Biochemist: A phenylalanine lies among aliphatic side chains on the strands of our target, an AsnC/Lrp ligand binding domain-containing transcription regulator from Thermococcus.

The target sequence is: MKVILFISVLEEKVSEIEEQLWKRGLIEEIHQIRGDPNIVAVVNVEDEGSLRDFTLEISRMKCVYSVRIYPVAEYHTKEEPKEYWNSRQQIWVY

The starting design, an 88-residue minibinder, is: SLRGRRERMARRANRIVGEYLKRMDPSSPIAQDFLGALIGFQAALRRAEAAEGESEEAERRAAQEVNDAFKRFLVIAKVLGYALEARQ

Co-folded model of the target and the binder:
Amino acid sequence: MKVILFISVLEEKVSEIEEQLWKRGLIEEIHQIRGDPNIVAVVNVEDEGSLRDFTLEISRMKCVYSVRIYPVAEYHTKEEPKEYWNSRQQIWVY
Amino acid sequence: SLRGRRERMARRANRIVGEYLKRMDPSSPIAQDFLGALIGFQAALRRAEAAEGESEEAERRAAQEVNDAFKRFLVIAKVLGYALEARQ
């Protein structure tokens, strides 16, 4: 199963934690970004039990203070995503 | 130029936003993270425009903030794209 992890670590340890995560072999891709969260990872795990064990392991690493999990699962929309966002909210750049 | 680079980033962000607004559920947590990243990028662009002509240091600092916000936006947009593709 593919999941997205948003991981928050102390800024001075981001590169070290990224390298440790990368070595685990479950990482499909990993990114450092500025802010909170500051690591975004796409991981493949076999099942929910493996996901739980992996995320617990990450959350227990020194200098890791948050792990958020976004499953890459089918989601449903009741209606078309729509222009009402465009007409109600100025979210375009320039 | 710094202004030219900001304009190219903004055009790319607009294309991504136009694509994703048609398909995303705005109530989903990852879509909210995407919208937050967009707002942060827009704010960085406004600060960079305000920094024009203040000093070379202010312009350089604002440009770095734009680059950081744009990378954050692109990364979150990329992973939102995976969630949208899984929907079919």

How do they meet?

Structural biologist: That phenylalanine, the target's F6, touches the binder's second and third helices. Helix 3 runs across the target's strands, while helix 1 and part of helix 2 meet its C-terminal tail. All the structures and binding changes here are computed rather than measured, with each variant judged by how a model scores its interface.

Biochemist: What does R72M, in helix 3, do?

Structural biologist: It is predicted to weaken binding greatly. The binder's R72 rests against the target's I33 and hydrogen bonds to the backbone of its R34, D36 and P37. A methionine side chain cannot donate those bonds, which may be why the model finds no reliable placement. The starting design remains the parent sequence, the one we mutate and compare against.

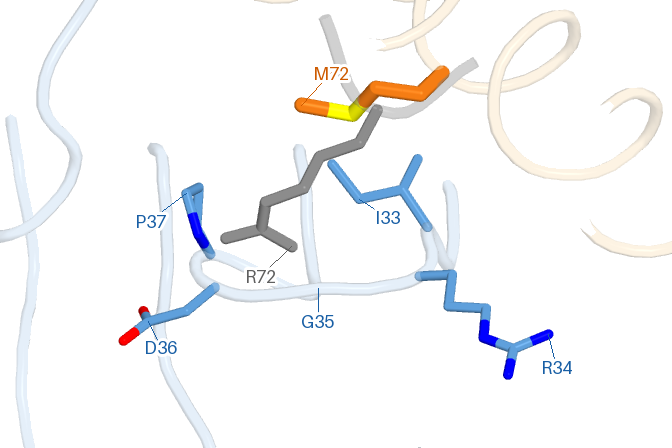
R72M beside target residues I33 to P37, with the old side chain gray, the new one orange and the target's residues blue. Throughout, dashed lines are the polar contacts of just the one model drawn; the text follows the consensus of the predictions, so the two can differ.

Biochemist: And V75M, a turn further along?

Structural biologist: That scores far below the parent sequence, and its position on the target is uncertain. The binder's V75 nestles against the target's H31, I33 and V40. Methionine is also hydrophobic, so its extra length is the likely problem.

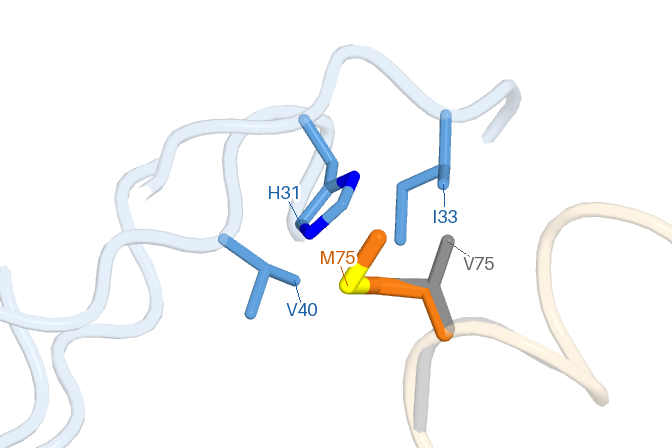
V75M laid onto the earlier pose, with the target's H31, I33 and V40.

Biochemist: How does L45I+K78I fare?

Structural biologist: It is much less likely to bind, by the model, which cannot dock it convincingly. L45, in binder helix 2, only grazes the target's V93 and Y94, whereas K78, in helix 3, forms a salt bridge with the target's E29. I suspect the lost charge, but this variant doesn't separate the mutations.

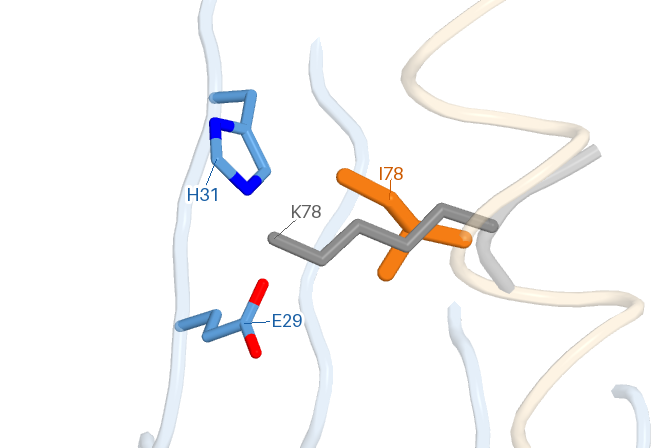
K78I near the target's E29 and H31.

Biochemist: What about V79Y, in helix 3?

Structural biologist: It is far inferior by the score, with no dependable bound arrangement. The binder's V79 sits on the hydrophobic patch formed by the target's I4, F6 and V40. A tyrosine ring probably needs more room than there is between helix and sheet.

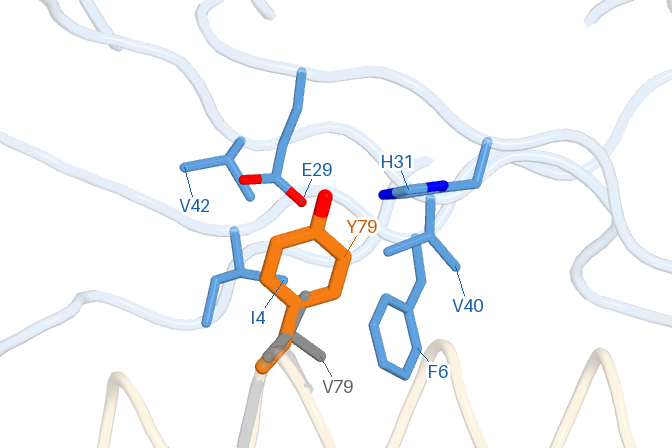
V79Y laid onto the earlier pose, with target residues including I4, F6 and V40.

Biochemist: Suppose the variant is F41V+R87A?

Structural biologist: It scores below the parent sequence, and the docking becomes doubtful. F41, in binder helix 2, touches the target's V93, and R87, near the end of helix 3, lies against the target's Y75. Both replacements are smaller and could give up packing, so either may be responsible.

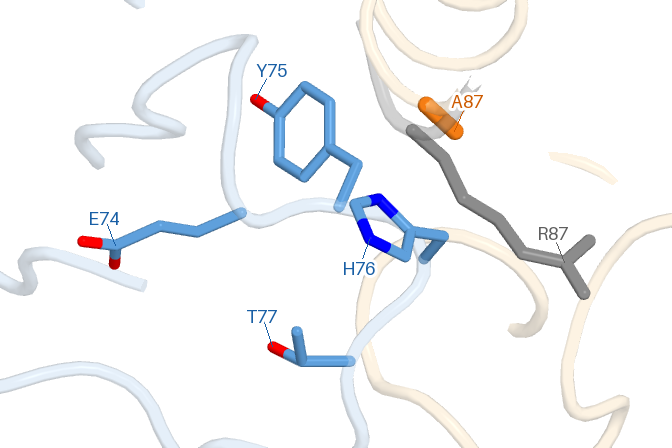
R87A with target residues E74 to T77.

Biochemist: What happens with S28E+E59R?

Structural biologist: The pair is predicted to strengthen binding greatly, and this variant becomes the parent sequence. Neither binder position, 28 in a loop or 59 in helix 3, holds a steady target contact before or after. The binder shifts, its A10 and N14 lose their packing against the target's V93, and N14 also loses its hydrogen bond to that residue's backbone. The contacts don't explain the gain, though the altered charges might affect the binder's own fold.

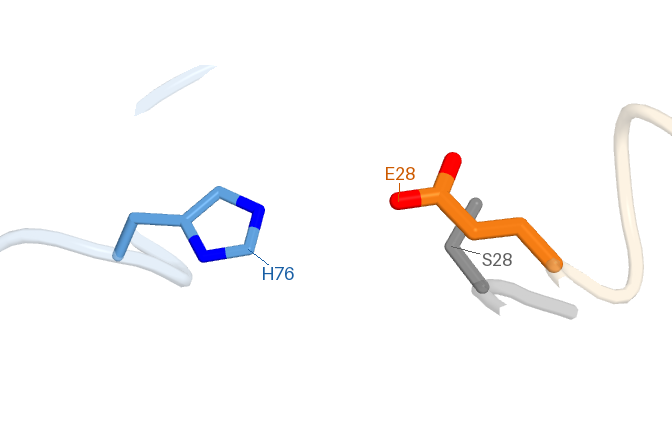
S28E near the target's H76.

Biochemist: On that background, what does K78T do?

Structural biologist: Binding is predicted to weaken sharply, and the model cannot place the binder reliably. Threonine is short and neutral, so it cannot replace the lysine's salt bridge to the target's E29. Here position 78 changes alone, which supports a need for a long, positive side chain and fits the earlier variant containing K78I.

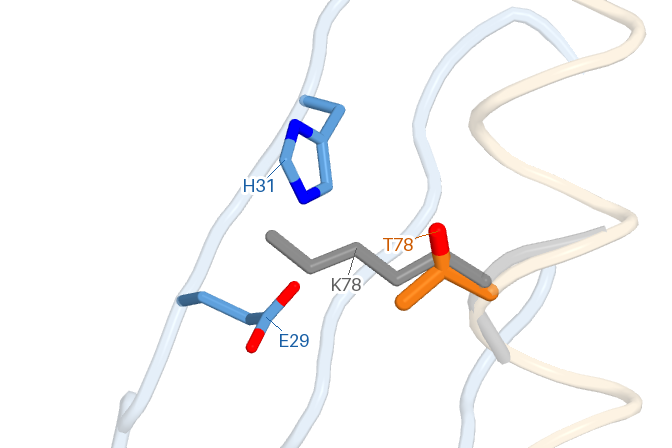
K78T laid onto the earlier pose, with the target's E29 and H31.

Biochemist: And Y82K, on the next turn of helix 3?

Structural biologist: This variant scores far below the parent sequence and has no trustworthy pose. The binder's Y82 hydrogen bonds to the target's E29 and packs against both that glutamate and the target's V42. Lysine could in principle pair with a glutamate, but charge apparently cannot stand in for the ring and its hydroxyl.

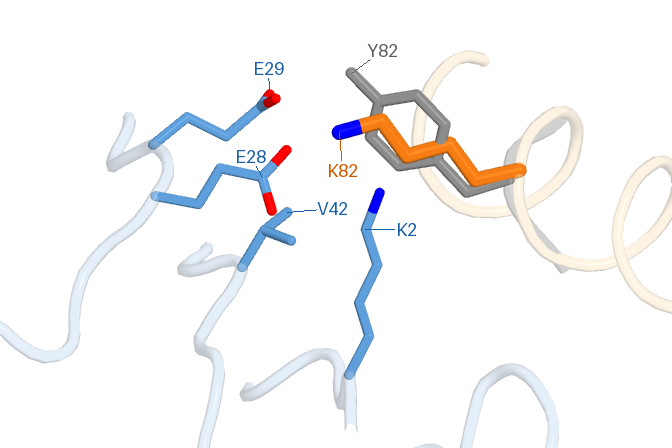
Y82K laid onto the earlier pose, with the target's K2, E28, E29 and V42.

Biochemist: How about an aromatic residue at 72, with R72F?

Structural biologist: By the model, it is far less likely to bind, and no clear docking emerges. Phenylalanine might cover the target's I33, but its ring has no donors for the backbone of the target's R34, D36 and P37. As with methionine, hydrophobic bulk seems insufficient.

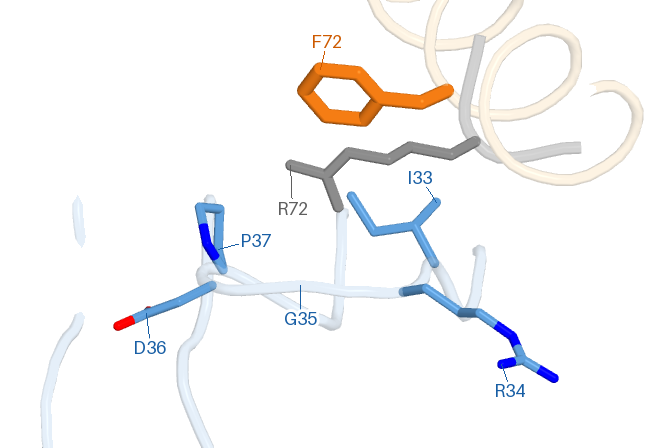
R72F beside target residues I33 to P37.

Biochemist: What comes of D68K+K71T, both in helix 3?

Structural biologist: That variant is greatly inferior by the score, and its placement is unresolved. The binder's D68 lies against the target's R34, so a lysine there may be repelled. The binder's K71 hydrogen bonds to the target's backbone at Q32, which threonine is probably too short to reach. Their shares of the loss are unknown.

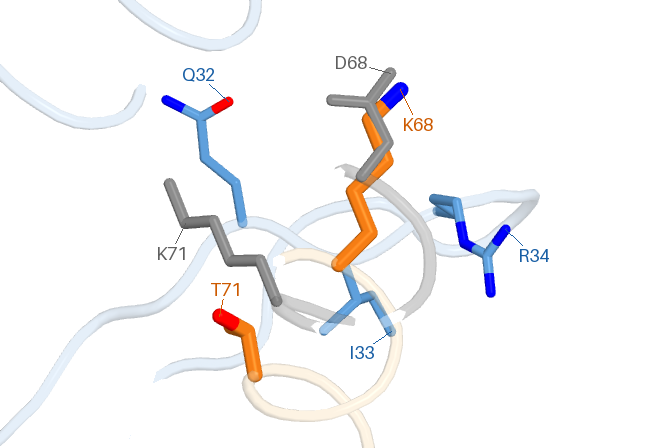
D68K+K71T with the target's Q32, I33 and R34.

Biochemist: And E28V+V75I?

Structural biologist: It scores far below the parent sequence. The binder's I75 still meets the target's H31, I33 and V40, and its V28 now brushes the target's Y75. However, the pose shifts and the binder's K71 loses its bond to the target's Q32 backbone. The extra carbon at 75 may displace the helix, although the loop mutation could also contribute.

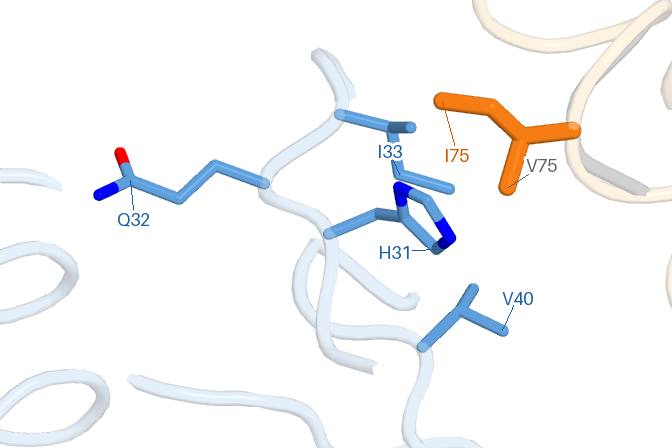
V75I with the target's H31, Q32, I33 and V40, the old binder laid onto the new pose.

Biochemist: What does the model make of R72Y?

Structural biologist: It is predicted to weaken binding severely, leaving the complex ill defined. Tyrosine does offer a hydrogen bond donor, but a hydroxyl on a rigid ring probably cannot engage the target's R34, D36 and P37 backbone as arginine's broad guanidinium group does.

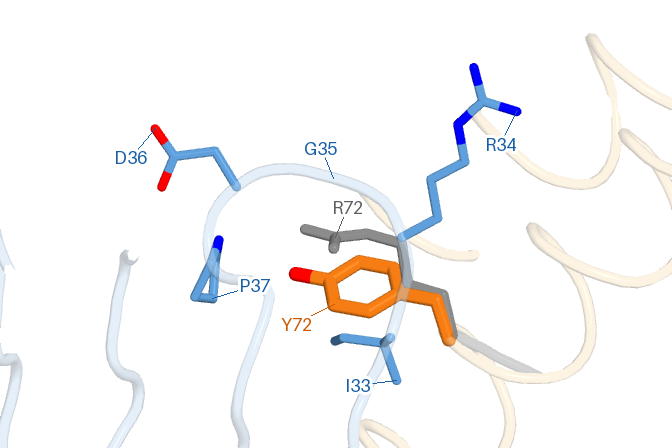
R72Y laid onto the earlier pose, with target residues I33 to P37.

Biochemist: Where does D33N+V79W land?

Structural biologist: It scores far below the parent sequence, without a credible pose. D33, in binder helix 2, touches the target's F6, forms a salt bridge with its R68 and hydrogen bonds to its Y70. Asparagine removes the charge, while tryptophan puts a large ring over the target's I4, F6 and V40. Crowding would agree with V79Y, but both mutations may matter.

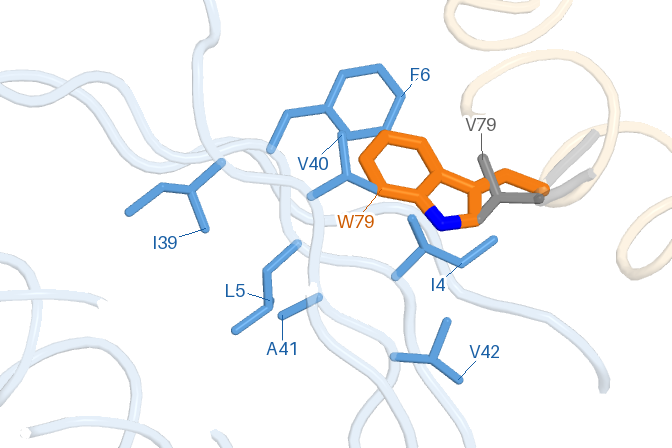
V79W laid onto the earlier pose, with target residues including I4, F6, V40 and V42.

Biochemist: What about L80Y, in helix 3?

Structural biologist: It is superior by the score and is carried into the parent sequence. Neither leucine nor tyrosine keeps a steady contact with the target here. The pose adjusts, and the binder's I76 gains packing against the target's I33, so the benefit may come indirectly from how the helix is seated.

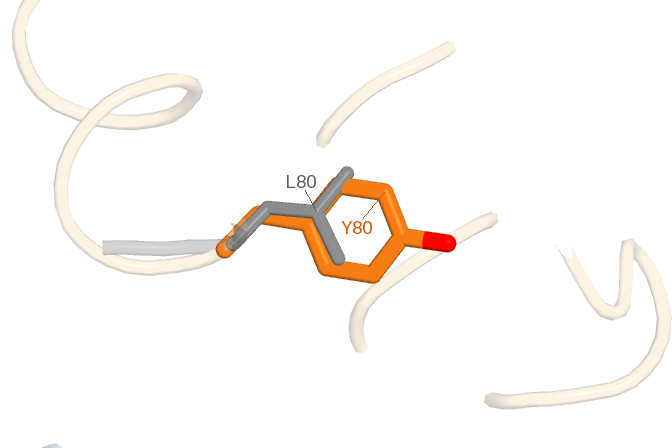
L80Y, with the old binder laid onto the new pose and no target residue close enough to draw.

Biochemist: And I39R, in helix 2?

Structural biologist: This variant is more likely to bind, by the model, and takes over as the parent sequence. Binder position 39 has no lasting target contact with either side chain, but the binder moves and its P29 comes against the target's Y94. Arginine may suit a solvent-facing position better than isoleucine, though that is a guess.

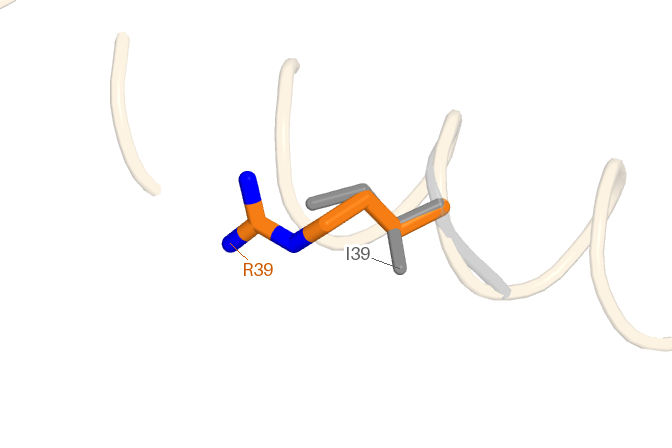
I39R, with the old binder laid onto the new pose and no target residue within drawing range.

Biochemist: How does R72V compare with this parent sequence?

Structural biologist: It is far inferior by the score, and the model cannot settle on a placement. In this parent sequence the binder's R72 touches the target's G35 as well as I33, and retains its backbone hydrogen bonds. Valine has neither the reach nor the donors. Like the other replacements here, it presumably suffers for want of the guanidinium group.

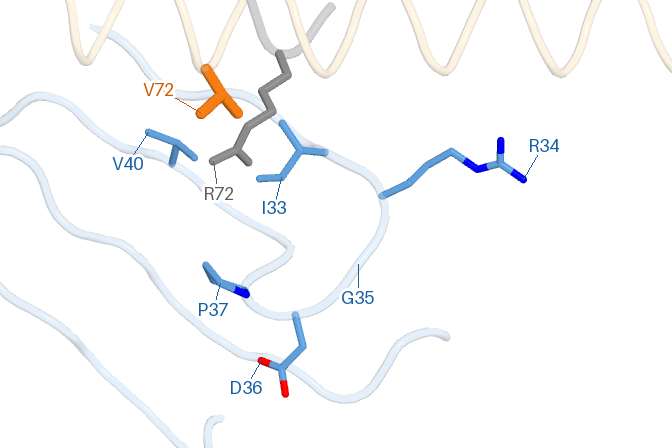
R72V with target residues I33 to P37 and V40.

Biochemist: What is the effect of R87P?

Structural biologist: It is predicted to weaken binding. Proline gives up the arginine's contact with the target's Y75 and may disturb the end of the helix. In the shifted pose, the binder's V17 and L21 gain contact with the target's I91, and its L35 with the target's W85, while its P29 leaves the target's Y94. The added packing on the tail apparently doesn't compensate.

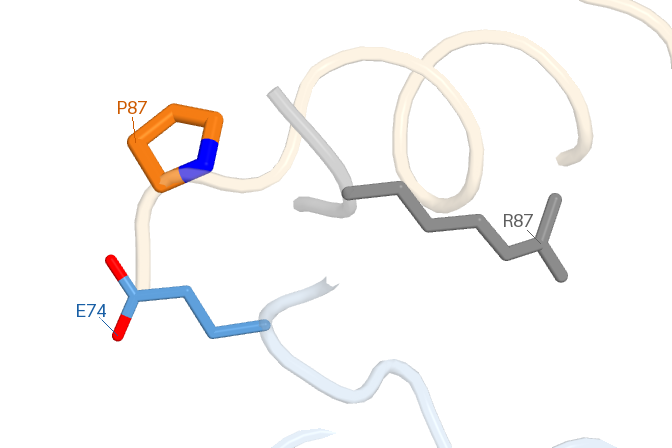
R87P near the target's E74, the old binder laid onto the new pose.

Biochemist: And V75Q?

Structural biologist: The model makes it much less likely to bind, with no reliable docking. Glutamine brings a longer, polar side chain to the spot where valine meets the target's H31, I33 and V40. Methionine, isoleucine and glutamine are all larger than valine, so a tight fit is a plausible common explanation.

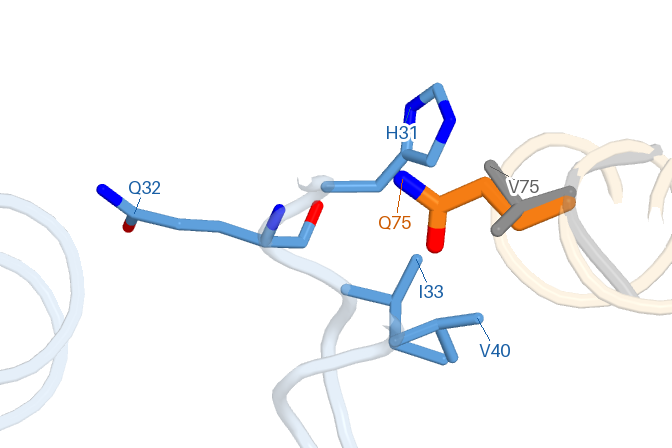
V75Q laid onto the earlier pose, with the target's H31, Q32, I33 and V40.

Biochemist: How does E28S+D33Q do?

Structural biologist: It scores far below the parent sequence. The binder's Q33 lies against the target's F6 and Y70, but lacks the aspartate's salt bridge to the target's R68 and hydrogen bond to Y70. The binder's E28 touches the target's T77 in this parent sequence, whereas serine meets the target's Y75.

As the pose shifts, the binder's A10 and I30 gain contacts with the target's Y94 and F6, respectively. Its P29 leaves the target's Y94, and its K71 loses the bond to the target's Q32 backbone. The lost polar interactions are a plausible cause, but neither mutation is isolated.

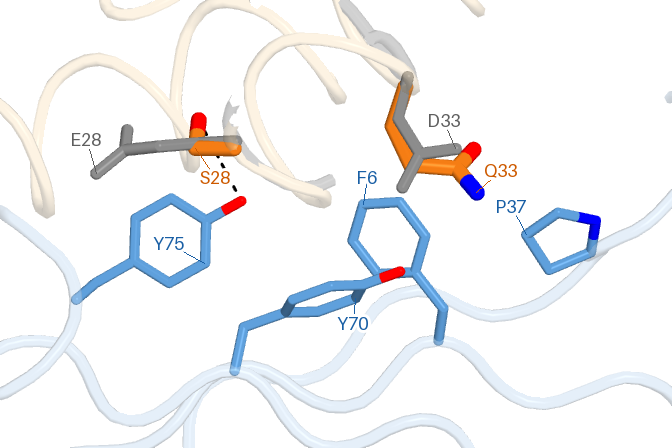
E28S+D33Q with the target's F6, P37, Y70 and Y75, the old binder laid onto the new pose.

Biochemist: Which design comes out best overall?

Structural biologist: The one carrying S28E+I39R+E59R+L80Y. It scores far above the starting design, and its interface is predicted with confidence.

Its sequence is: SLRGRRERMARRANRIVGEYLKRMDPSEPIAQDFLGALRGFQAALRRAEAAEGESEEARRRAAQEVNDAFKRFLVIAKVYGYALEARQ

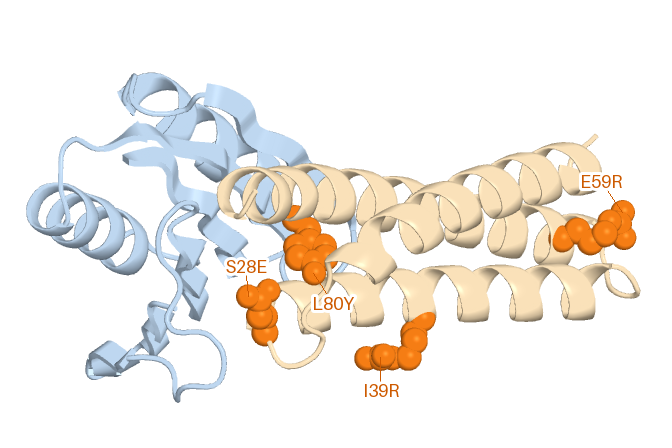
The whole final complex, with the target pale blue, the binder pale orange and the side chains that differ from the start as orange spheres.

Biochemist: So what does this target want from a binder?

Structural biologist: The predictions favor a helix lying close against the target's strands, with small hydrophobic side chains at the center: binder V75 on the target's H31, I33 and V40, and binder V79 on its I4, F6 and V40. Around them, they favor an arginine at 72 to hydrogen bond to the target's backbone at R34, D36 and P37, and a lysine at 78 and tyrosine at 82 to meet the target's E29. An arginine at 87, against the target's Y75, seems to help more modestly.

Paired mutations also suggest, less certainly, keeping the binder's D33 opposite the target's R68 and Y70, its D68 beside the target's R34, and its K71 within reach of the target's Q32 backbone.

The predicted gains come from positions with no steady target contact when mutated, so the model favors tuning the surroundings while preserving this core. By the same predictions, avoid larger side chains at 75 and 79, hydrophobic or aromatic substitutes at 72, and the loss of the target E29's polar partners.